# Reading a Mixed Surface: A Nanobody on a Fungal I9 Domain

How does a binder hold a surface that is greasy in the middle and charged around the edge? That is the problem here. The target is an inhibitor I9 domain-containing protein from Fusarium oxysporum, possibly one domain of a longer chain. At the site, strand residues F26, F62, A69 and L71 offer a hydrophobic patch. Around it stand the positive side chains of R28, R59, R65 and K101, along with polar groups such as Q21, N22, Q60 and N100. A binder must cover the grease without leaving the polar and charged groups unanswered.

Target sequence: MDATKQIHLIAEGNNRPSSRQNLCVFIRLKAGAPARAHSSYAIRTLIQEKLSAVSNKIRQVFQARSGWAVLTADSETGDFLVEKQAEWAAELGATTVETNK

The binder is a nanobody, numbered sequentially along its chain. Its three variable loops are CDR1, CDR2 and CDR3, and its framework also takes part: W47 lies against the target's L23, R59 and L71, while L108 meets I7.

Starting binder sequence: EVQLVESGGGVVQPGGSLRLSCVASRITDDGNPMAWYRQTPGNQRDWLATIGSNGGAAYADSVKGRFTVSRDNAKNTVYLQMNSLRPEDTALYYCRDETNGYWGQGTLVTVSS

Modelled complex:
């Protein structure tokens, strides 16, 4: 497949990313929230302790301007974290747990 | 608002190397994780690597050991160093601001013998 045809085919199928491409779950925090001072490891550990089913499905936790970004192994894990946020997120003081839309 | 522009794509032989760049506008928040994805015809975009503001990085198994993501926050630039390239690495490569969901336009990498 030549490069020109490949670009054309990709562009035609890529008008807008789907939610299945979202691997990051965002823990939104107010400015000054205590959880902003946690380590990435502490954030990861808390989630895994509250939701044992995700123990090997969190690839990494990154700081983000809005709070924390949790990189998941697949979009299904991300959806699970959002769905179950009542079980874990309040302990972090999260205002919202969401994926990008 | 953020604009992301990828560059550095091109044609290389198997085993070759390329370095992709993703330059973000001044508005880009350098405190956010940035990621590289790629897309082949008929498929969804595949995640490759993510780099945090402090330089910590994560990689998909398919590229671990061959690709390295890095960033230069002073230049609002994220890089993807691609080594030991294979024909299956042929794709349109995108950078993404993960927090805001912004995508670049993509840069084409072709690996052919």
């Amino acid at each position: 497949m030549d490069a020109t045809k490949q670009i054309h085919l990709i562009a035609e199928g890529n008008n807008r990313p789907s939610s299945r491409q979202n691997l990051c779950v965002f823990i939104r925090l107010k400015a000054g929230a205590p959880a902003r001072a946690h380590s990435s490891y502490a954030i990861r550990t808390l989630i895994q302790e509250k939701l044992s089913a995700v123990s090997n499905k969190i690839r990494q936790v990154f700081q983000a301007r809005s709070g924390w970004a949790v990189l998941t192994a697949d979009s299904e894990t991300g959806d699970f974290l959002v769905e179950k946020q009542a079980e874990w997120a309040a302990e972090l003081g999260a205002t919202t747990v969401e994926t990008n839309k | 608002e953020v604009q992301l522009v990828e560059s550095g794509g091109g044609v290389v032989q198997p085993g070759g190397s390329l370095r992709l760049s993703c330059v973000a506008s001044r508005i880009t928040d350098d405190g956010n994780p940035m990621a590289w994805y790629r897309q082949t015809p008929g498929n969804q975009r595949d995640w490759l690597a993510t780099i945090g503001s402090n330089g910590g990085a994560a990689y998909a198994d398919s590229v671990k050991g061959r690709f390295t993501v890095s960033r230069d926050n002073a230049k609002n630039t994220v890089y993807l160093q691609m080594n030991s390239l294979r024909p299956e690495d042929t794709a349109l490569y995108y950078c993404r601001d993960e927090t805001n969901g912004y995508w670049g336009q993509g840069t084409l990498v072709t690996v052919s013998s």

Every structure and every effect on binding described here is computed, not measured at the bench.

## CDR1 beside R65

The binder's N32 sits in CDR1, where its side chain hydrogen-bonds to the backbone of the target's R65. Nearby, the binder's D29 forms a salt bridge with the same arginine. What happens if N32 becomes an acid of nearly the same size, N32D?

Predicted binding is improved, and the candidate becomes the parent. D32 keeps the hydrogen bond to the backbone of R65, so the listed contact does not change. What does change is charge: a negative side chain probably suits a neighbourhood dominated by a positive arginine.

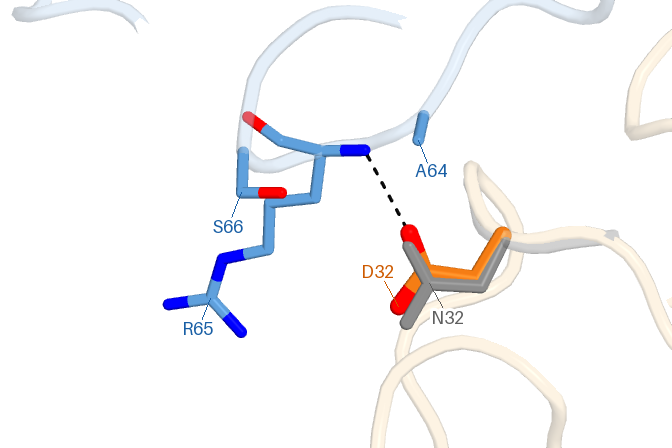
Close-up of N32D, with the old side chain in gray, the new one in orange and the target's A64, R65 and S66 in blue. Here and below, any dashes link polar atoms that lie close in one sampled model; the description keeps to bonds found in a majority of the models.

## CDR3 and CDR2 across the strands

In CDR3, the binder's T99 rests against the target's F26. The mutation T99Y replaces a small side chain with a large aromatic one that also carries a hydroxyl. Does the extra reach pay?

In silico, the candidate performs about the same as its parent, which stays in place. Y99 does reach further, touching F26, R65, S66 and K101, hydrogen-bonding to R28 and pairing backbone to backbone with K101. Yet D32 loses its hydrogen bond to the backbone of R65, and the binder's E98 loses its backbone hydrogen bond to the target's N100. Gains and losses may roughly cancel.

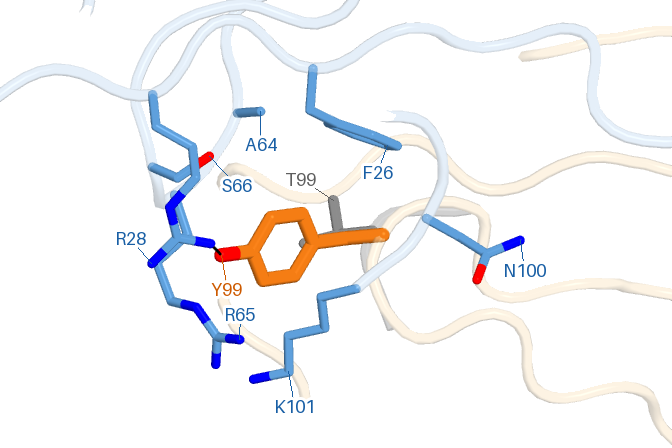
Close-up of T99Y with the target's F26, R28, A64, R65, S66, N100 and K101.

Now consider three mutations at once: A58L and Y59F in CDR2, and G101R in CDR3. In the parent, A58 lightly touches the target's Q60, F62 and L71, Y59 grazes R59, and G101 grazes N100. Can larger or greasier side chains turn these faint contacts into firm ones?

The candidate is predicted to weaken binding greatly, so the parent is kept. The model no longer places the binder with confidence, which leaves no new contacts to interpret. Nor can the blame be divided among the three mutations.

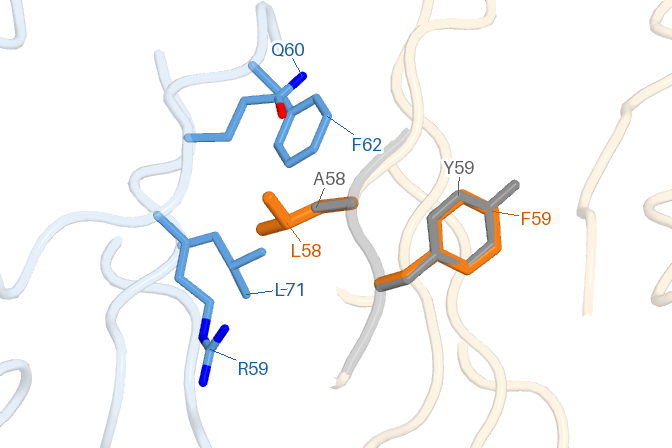
Close-up of A58L and Y59F laid onto the parent's pose, with the target's R59, Q60, F62 and L71.

## CDR1 between R65 and F62

Back in CDR1, D32 hydrogen-bonds to the backbone of R65. How much does the site care about that polar group if D32V puts a compact hydrophobic side chain there instead?

It appears to care: predicted binding is reduced, and D32 stays. V32 makes no steady contact with the target, and the neighbouring D29 no longer lies against R65. Valine's side chain has neither charge nor hydrogen-bonding ability, which likely explains the loss.

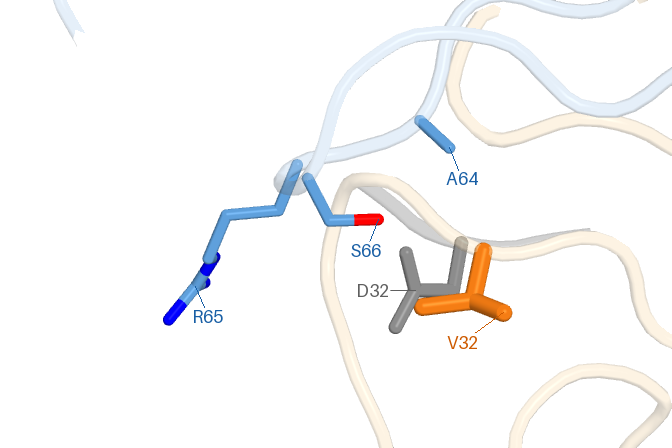
Close-up of D32V with the target's A64, R65 and S66.

Next door, the binder's P33 sits against the target's F62 and A69, on the greasy part of the surface. P33I swaps a rigid ring for a larger, branched hydrophobic side chain. Is that a better match?

This candidate outperforms the parent in silico and replaces it. I33 touches the same two residues, F62 and A69, while D29's contact with R65 and T99's contact with F26 drop out. Since the contact list does not grow, the benefit may lie in how well the bulkier isoleucine covers the hydrophobic patch.

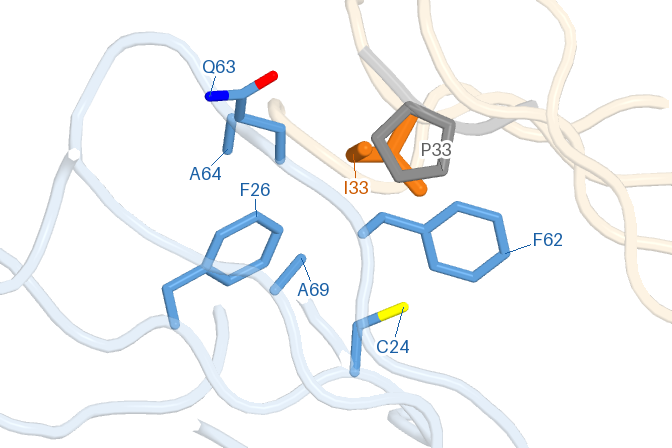
Close-up of P33I with the target's C24, F26, F62, Q63, A64 and A69.

## CDR2 over Q60, and its neighbours

The binder's A58, in CDR2, rests on the target's Q60. Would a long, positively charged side chain, A58K, make more of this spot?

Predicted binding is essentially unchanged, and the parent keeps its alanine. K58 spreads over R59, Q60 and L71, so it does gain contacts. Placing a positive charge near R59 may offset what the added reach provides.

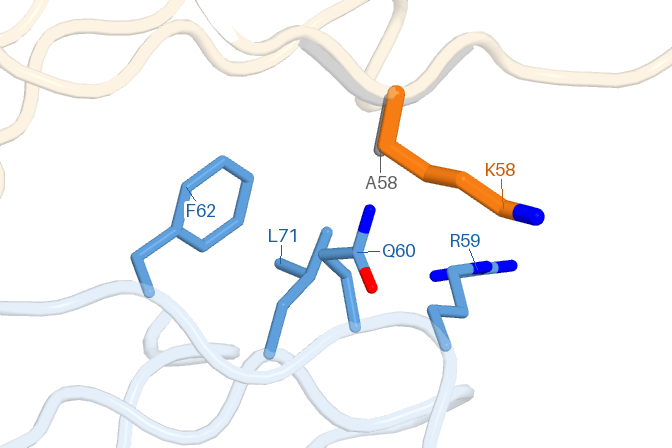
Close-up of A58K with the target's R59, Q60, F62 and L71.

The following candidate combines G56I in CDR2 with R96D and N100Q in CDR3. The binder's R96 is the busiest of the three, hydrogen-bonding to N22 and to the backbone of Q21. G56 only brushes F62, and the binder's N100 only brushes the target's N100. What does the trio do together?

It underperforms in silico, and the parent remains. I56 gains contact with Q60 and F62, but D96 and Q100 make no steady contact, and the whole pose shifts, bringing W103 against the target's R16. Losing R96's hydrogen bonds is a plausible cause, though the combination does not isolate it.

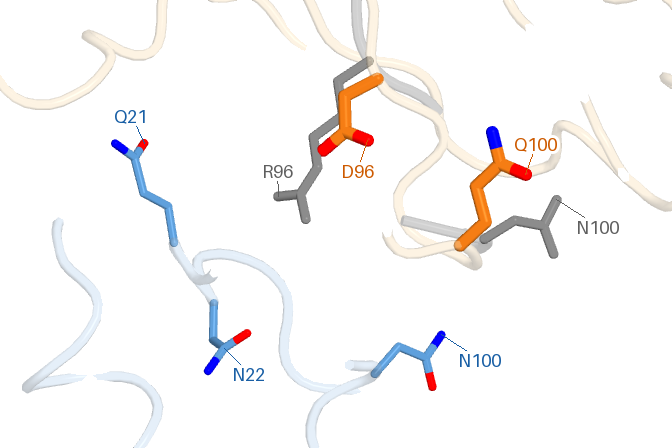
Close-up of R96D and N100Q with the target's Q21, N22 and N100.

Three acids are the subject of the next candidate: D30Y, D32N and E98Y. In the parent, D30 forms a salt bridge with R65 and also a backbone hydrogen bond to it. D32 lies against R65 and bonds to its backbone. In CDR3, the binder's E98 touches C24 and makes a backbone hydrogen bond to the target's N100. Can neutral side chains take over?

Together they are expected to hurt binding badly, so all three acids stay. No trustworthy pose emerges, and the new contacts cannot be read. Removing three negative charges from a binder that faces several arginines and a lysine is a likely factor, but the individual shares are unknown.

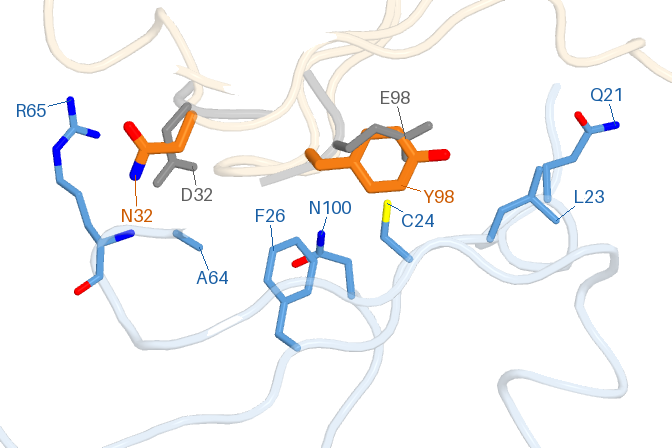
Close-up of E98Y and D32N laid onto the parent's pose, with the target's Q21, L23, C24, F26, A64, R65 and N100.

Another trio spans all three loops: D32Q, A58W and G101Q. D32 has its contacts with R65, A58 rests on Q60, and G101 faintly touches the target's N100. Will a neutral amide, a large aromatic and a longer polar side chain be accepted together?

The model predicts a large loss of binding, and the parent stands. Again the binder is not placed reliably. Glutamine gives up the acid's charge and tryptophan is far bulkier than alanine, but nothing here separates their effects from that of G101Q.

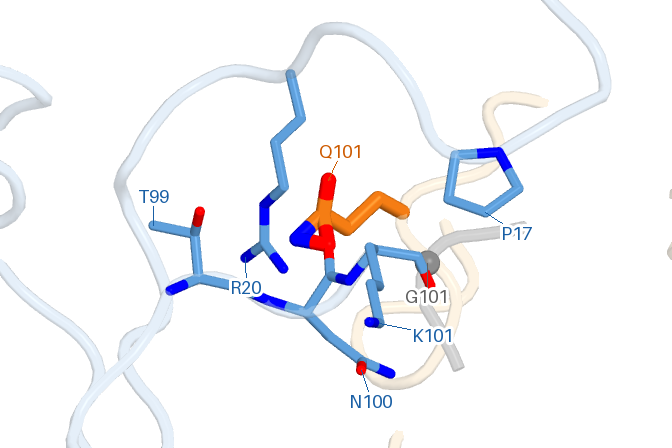
Close-up of G101Q with the target's P17, R20, T99, N100 and K101.

A gentler question concerns the binder's A57, which makes slight contact with Q60 and F62. What if A57G removes its small side chain?

Predicted binding holds steady, and the parent is not replaced. G57 retains only a slight contact with Q60, while the binder's R45 gains a hydrogen bond to the backbone of N15. Only a methyl group is lost from a light contact, so a small effect is unsurprising.

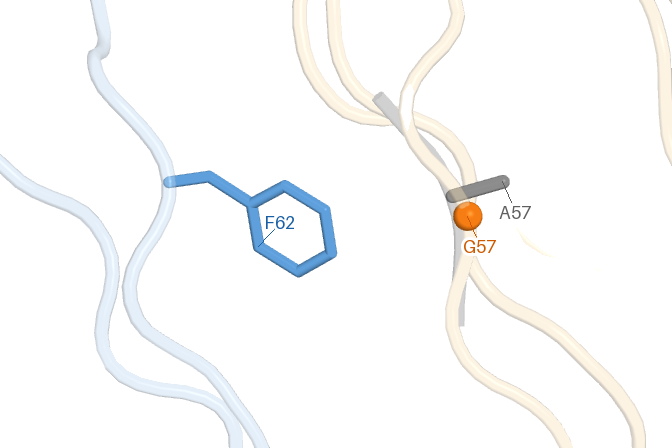
Close-up of A57G with the target's F62.

## CDR1 and the tip of CDR3

With I33 now beside it, D32 still bonds to the backbone of R65 and lies against that residue. Does D32V fare differently in this more hydrophobic setting?

It does not: the mutation is again predicted to weaken binding, and D32 is retained. V32 just grazes R65, and I33 loses its contact with A69. The earlier inference still fits, since valine cannot replace the acid's charge or its hydrogen bond.

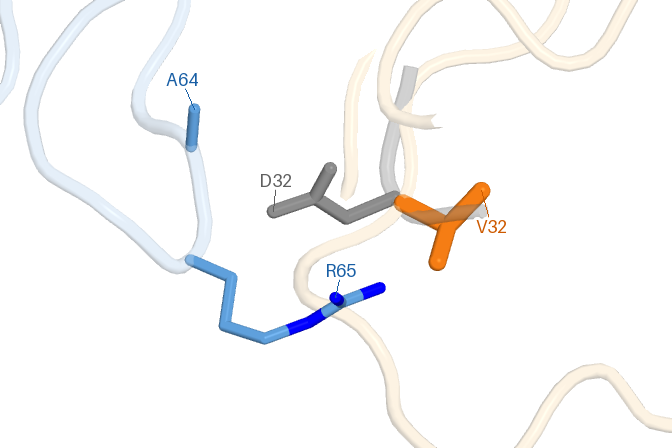
Close-up of D32V in the parent carrying I33, with the target's A64 and R65.

At the tip of CDR3, the binder's N100 makes a faint contact with the target's N100. Does it matter if N100L turns this polar side chain hydrophobic?

The prediction shows no real difference, and the parent continues unaltered. L100 touches the target's N100 just as faintly. A side chain so little engaged probably has little influence.

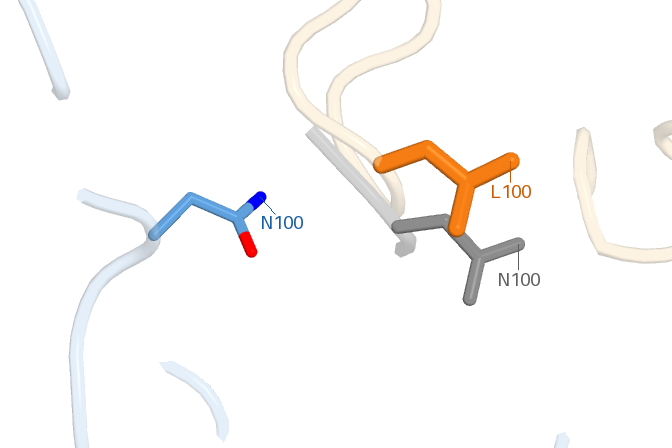
Close-up of N100L with the target's N100.

## CDR3 against the end of the target chain

The next candidate joins S53T and G56S in CDR2 with T99Y in CDR3. S53 has no steady contact, G56 lightly touches F62, and T99 offers a backbone hydrogen bond to the target's N100. How do the three perform together?

Binding is predicted to strengthen, and this candidate becomes the parent. T53 still has no steady contact, but S56 now rests on F62. Y99 lies against F26 and K101, hydrogen-bonds to R28, K101 and the target's E98, and pairs backbone to backbone with K101. Elsewhere, Q44 meets R20, A57 makes a backbone hydrogen bond to Q60, and R96 touches the target's N100. Tyrosine can serve both greasy and polar neighbours, which may help. Still, T99Y alone made no difference in the earlier parent with P33, so the credit cannot be assigned to it.

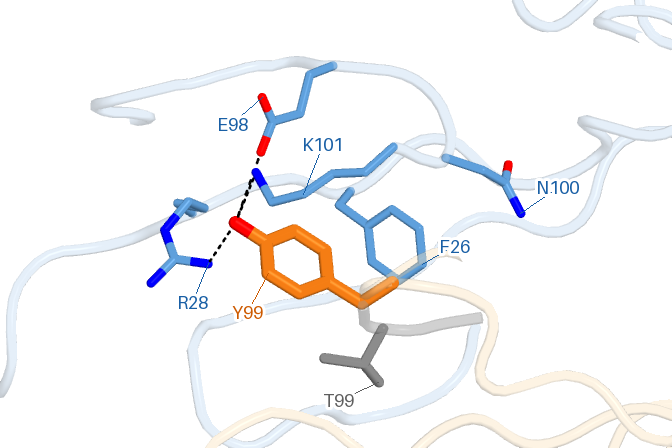
Close-up of T99Y with the target's F26, R28, E98, N100 and K101.

Beside Y99, the binder's E98 touches C24 and bonds to the target's N100 through both its backbone and its side chain. With C24 and F26 close by, would the hydrophobic E98I be welcome?

The answer is a large predicted loss, and E98 stays. I98 does lie against C24, F26 and N100, but the hydrogen bonds to N100 are gone. Y37's contact with Q21, S56's with F62 and A57's bond to Q60 disappear too. Extra hydrophobic contact apparently does not make up for the lost charge and polar bonding.

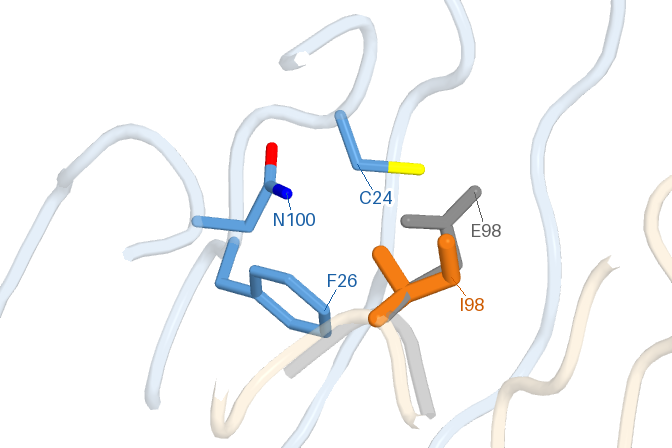
Close-up of E98I with the target's C24, F26 and N100.

E98I returns alongside A57F and R96H. A57 makes its backbone hydrogen bond to Q60, R96 bonds to N22 and the backbone of Q21, and E98 has the contacts just described. Do the companions alter the picture?

Far weaker binding is predicted, and the parent survives. F57 keeps the backbone bond to Q60, and I98 touches C24 and F26 while keeping a backbone bond to N100. H96 has no steady contact, D32 loses its contacts with R65, and I33 loses A69. The loss of E98 alone could account for much of this, leaving the effects of A57F and R96H unresolved.

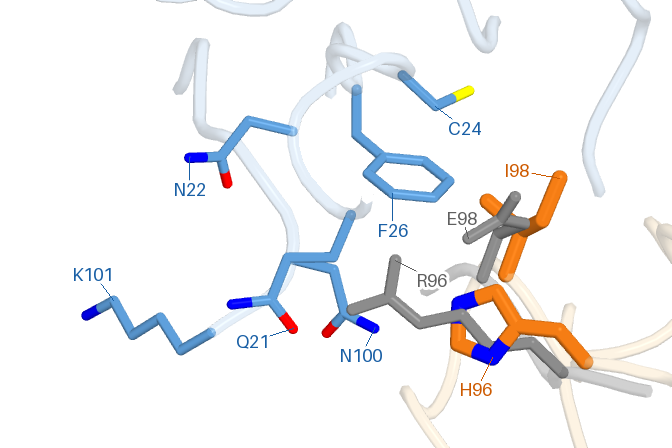
Close-up of E98I and R96H with the target's Q21, N22, C24, F26, N100 and K101.

## CDR2 beside Q60

The binder's A57 holds Q60 through its backbone. Does adding a small hydroxyl, A57S, gain anything?

Predicted binding stays level, and the parent keeps A57. S57 makes the same backbone hydrogen bond to Q60. Because that bond does not depend on the side chain, a small substitution plausibly changes little.

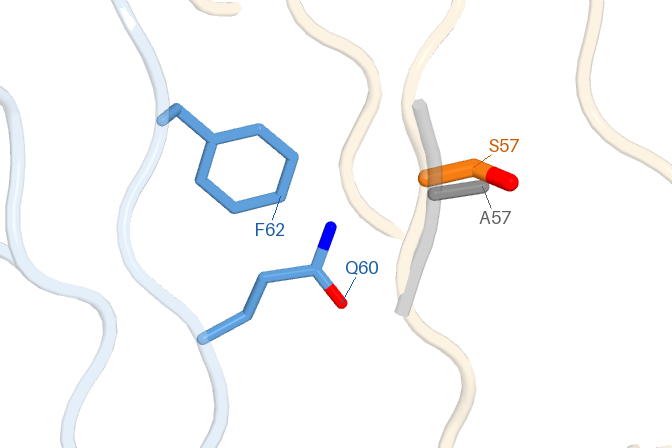
Close-up of A57S with the target's Q60 and F62.

## The whole interface

The best design is therefore the parent that carries N32D, P33I, S53T, G56S and T99Y. Its predicted binding is far better than the starting binder's, and its modelled interface is confident.

Final binder sequence: EVQLVESGGGVVQPGGSLRLSCVASRITDDGDIMAWYRQTPGNQRDWLATIGTNGSAAYADSVKGRFTVSRDNAKNTVYLQMNSLRPEDTALYYCRDEYNGYWGQGTLVTVSS

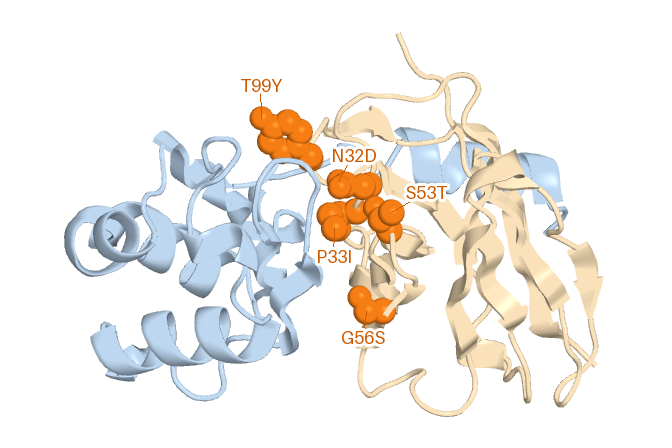
The whole final complex, with the target in pale blue, the binder in pale orange and the side chains that differ from the start as orange spheres.

## What this target wants from a binder

The predictions favor a hydrophobic centre with well-placed charge around it. At position 32, next to the target's R65, they favor aspartate: asparagine is weaker and valine fails in both parents, while glutamine was seen only in a losing combination. At position 33, over F62 and A69, isoleucine is preferred to proline, the only other residue tried.

In CDR3, glutamate at position 98 is the clearest requirement. Isoleucine alone costs a great deal there, despite touching C24 and F26. Arginine at 96 looks valuable for its bonds to Q21 and N22, but its replacements were always tested in company. Tyrosine at 99 can engage F26, R28 and K101, yet its benefit appears only together with S53T and G56S.

CDR2 asks for less. Position 57 accepts glycine or serine, and position 58 accepts lysine without gain. Larger hydrophobic residues at these two positions appear only in failing combinations, so they are a risk rather than a proven fault. The tip of CDR3 at position 100 tolerates leucine. The framework contacts, including W47 and L108, were never varied, so their importance remains an open question.

The main thing to avoid is trading a charged or hydrogen-bonding side chain for grease just because a hydrophobic residue lies nearby. On this surface, the predictions favor keeping the acids that face the target's positive and polar rim, and saving hydrophobic bulk for the patch around F62.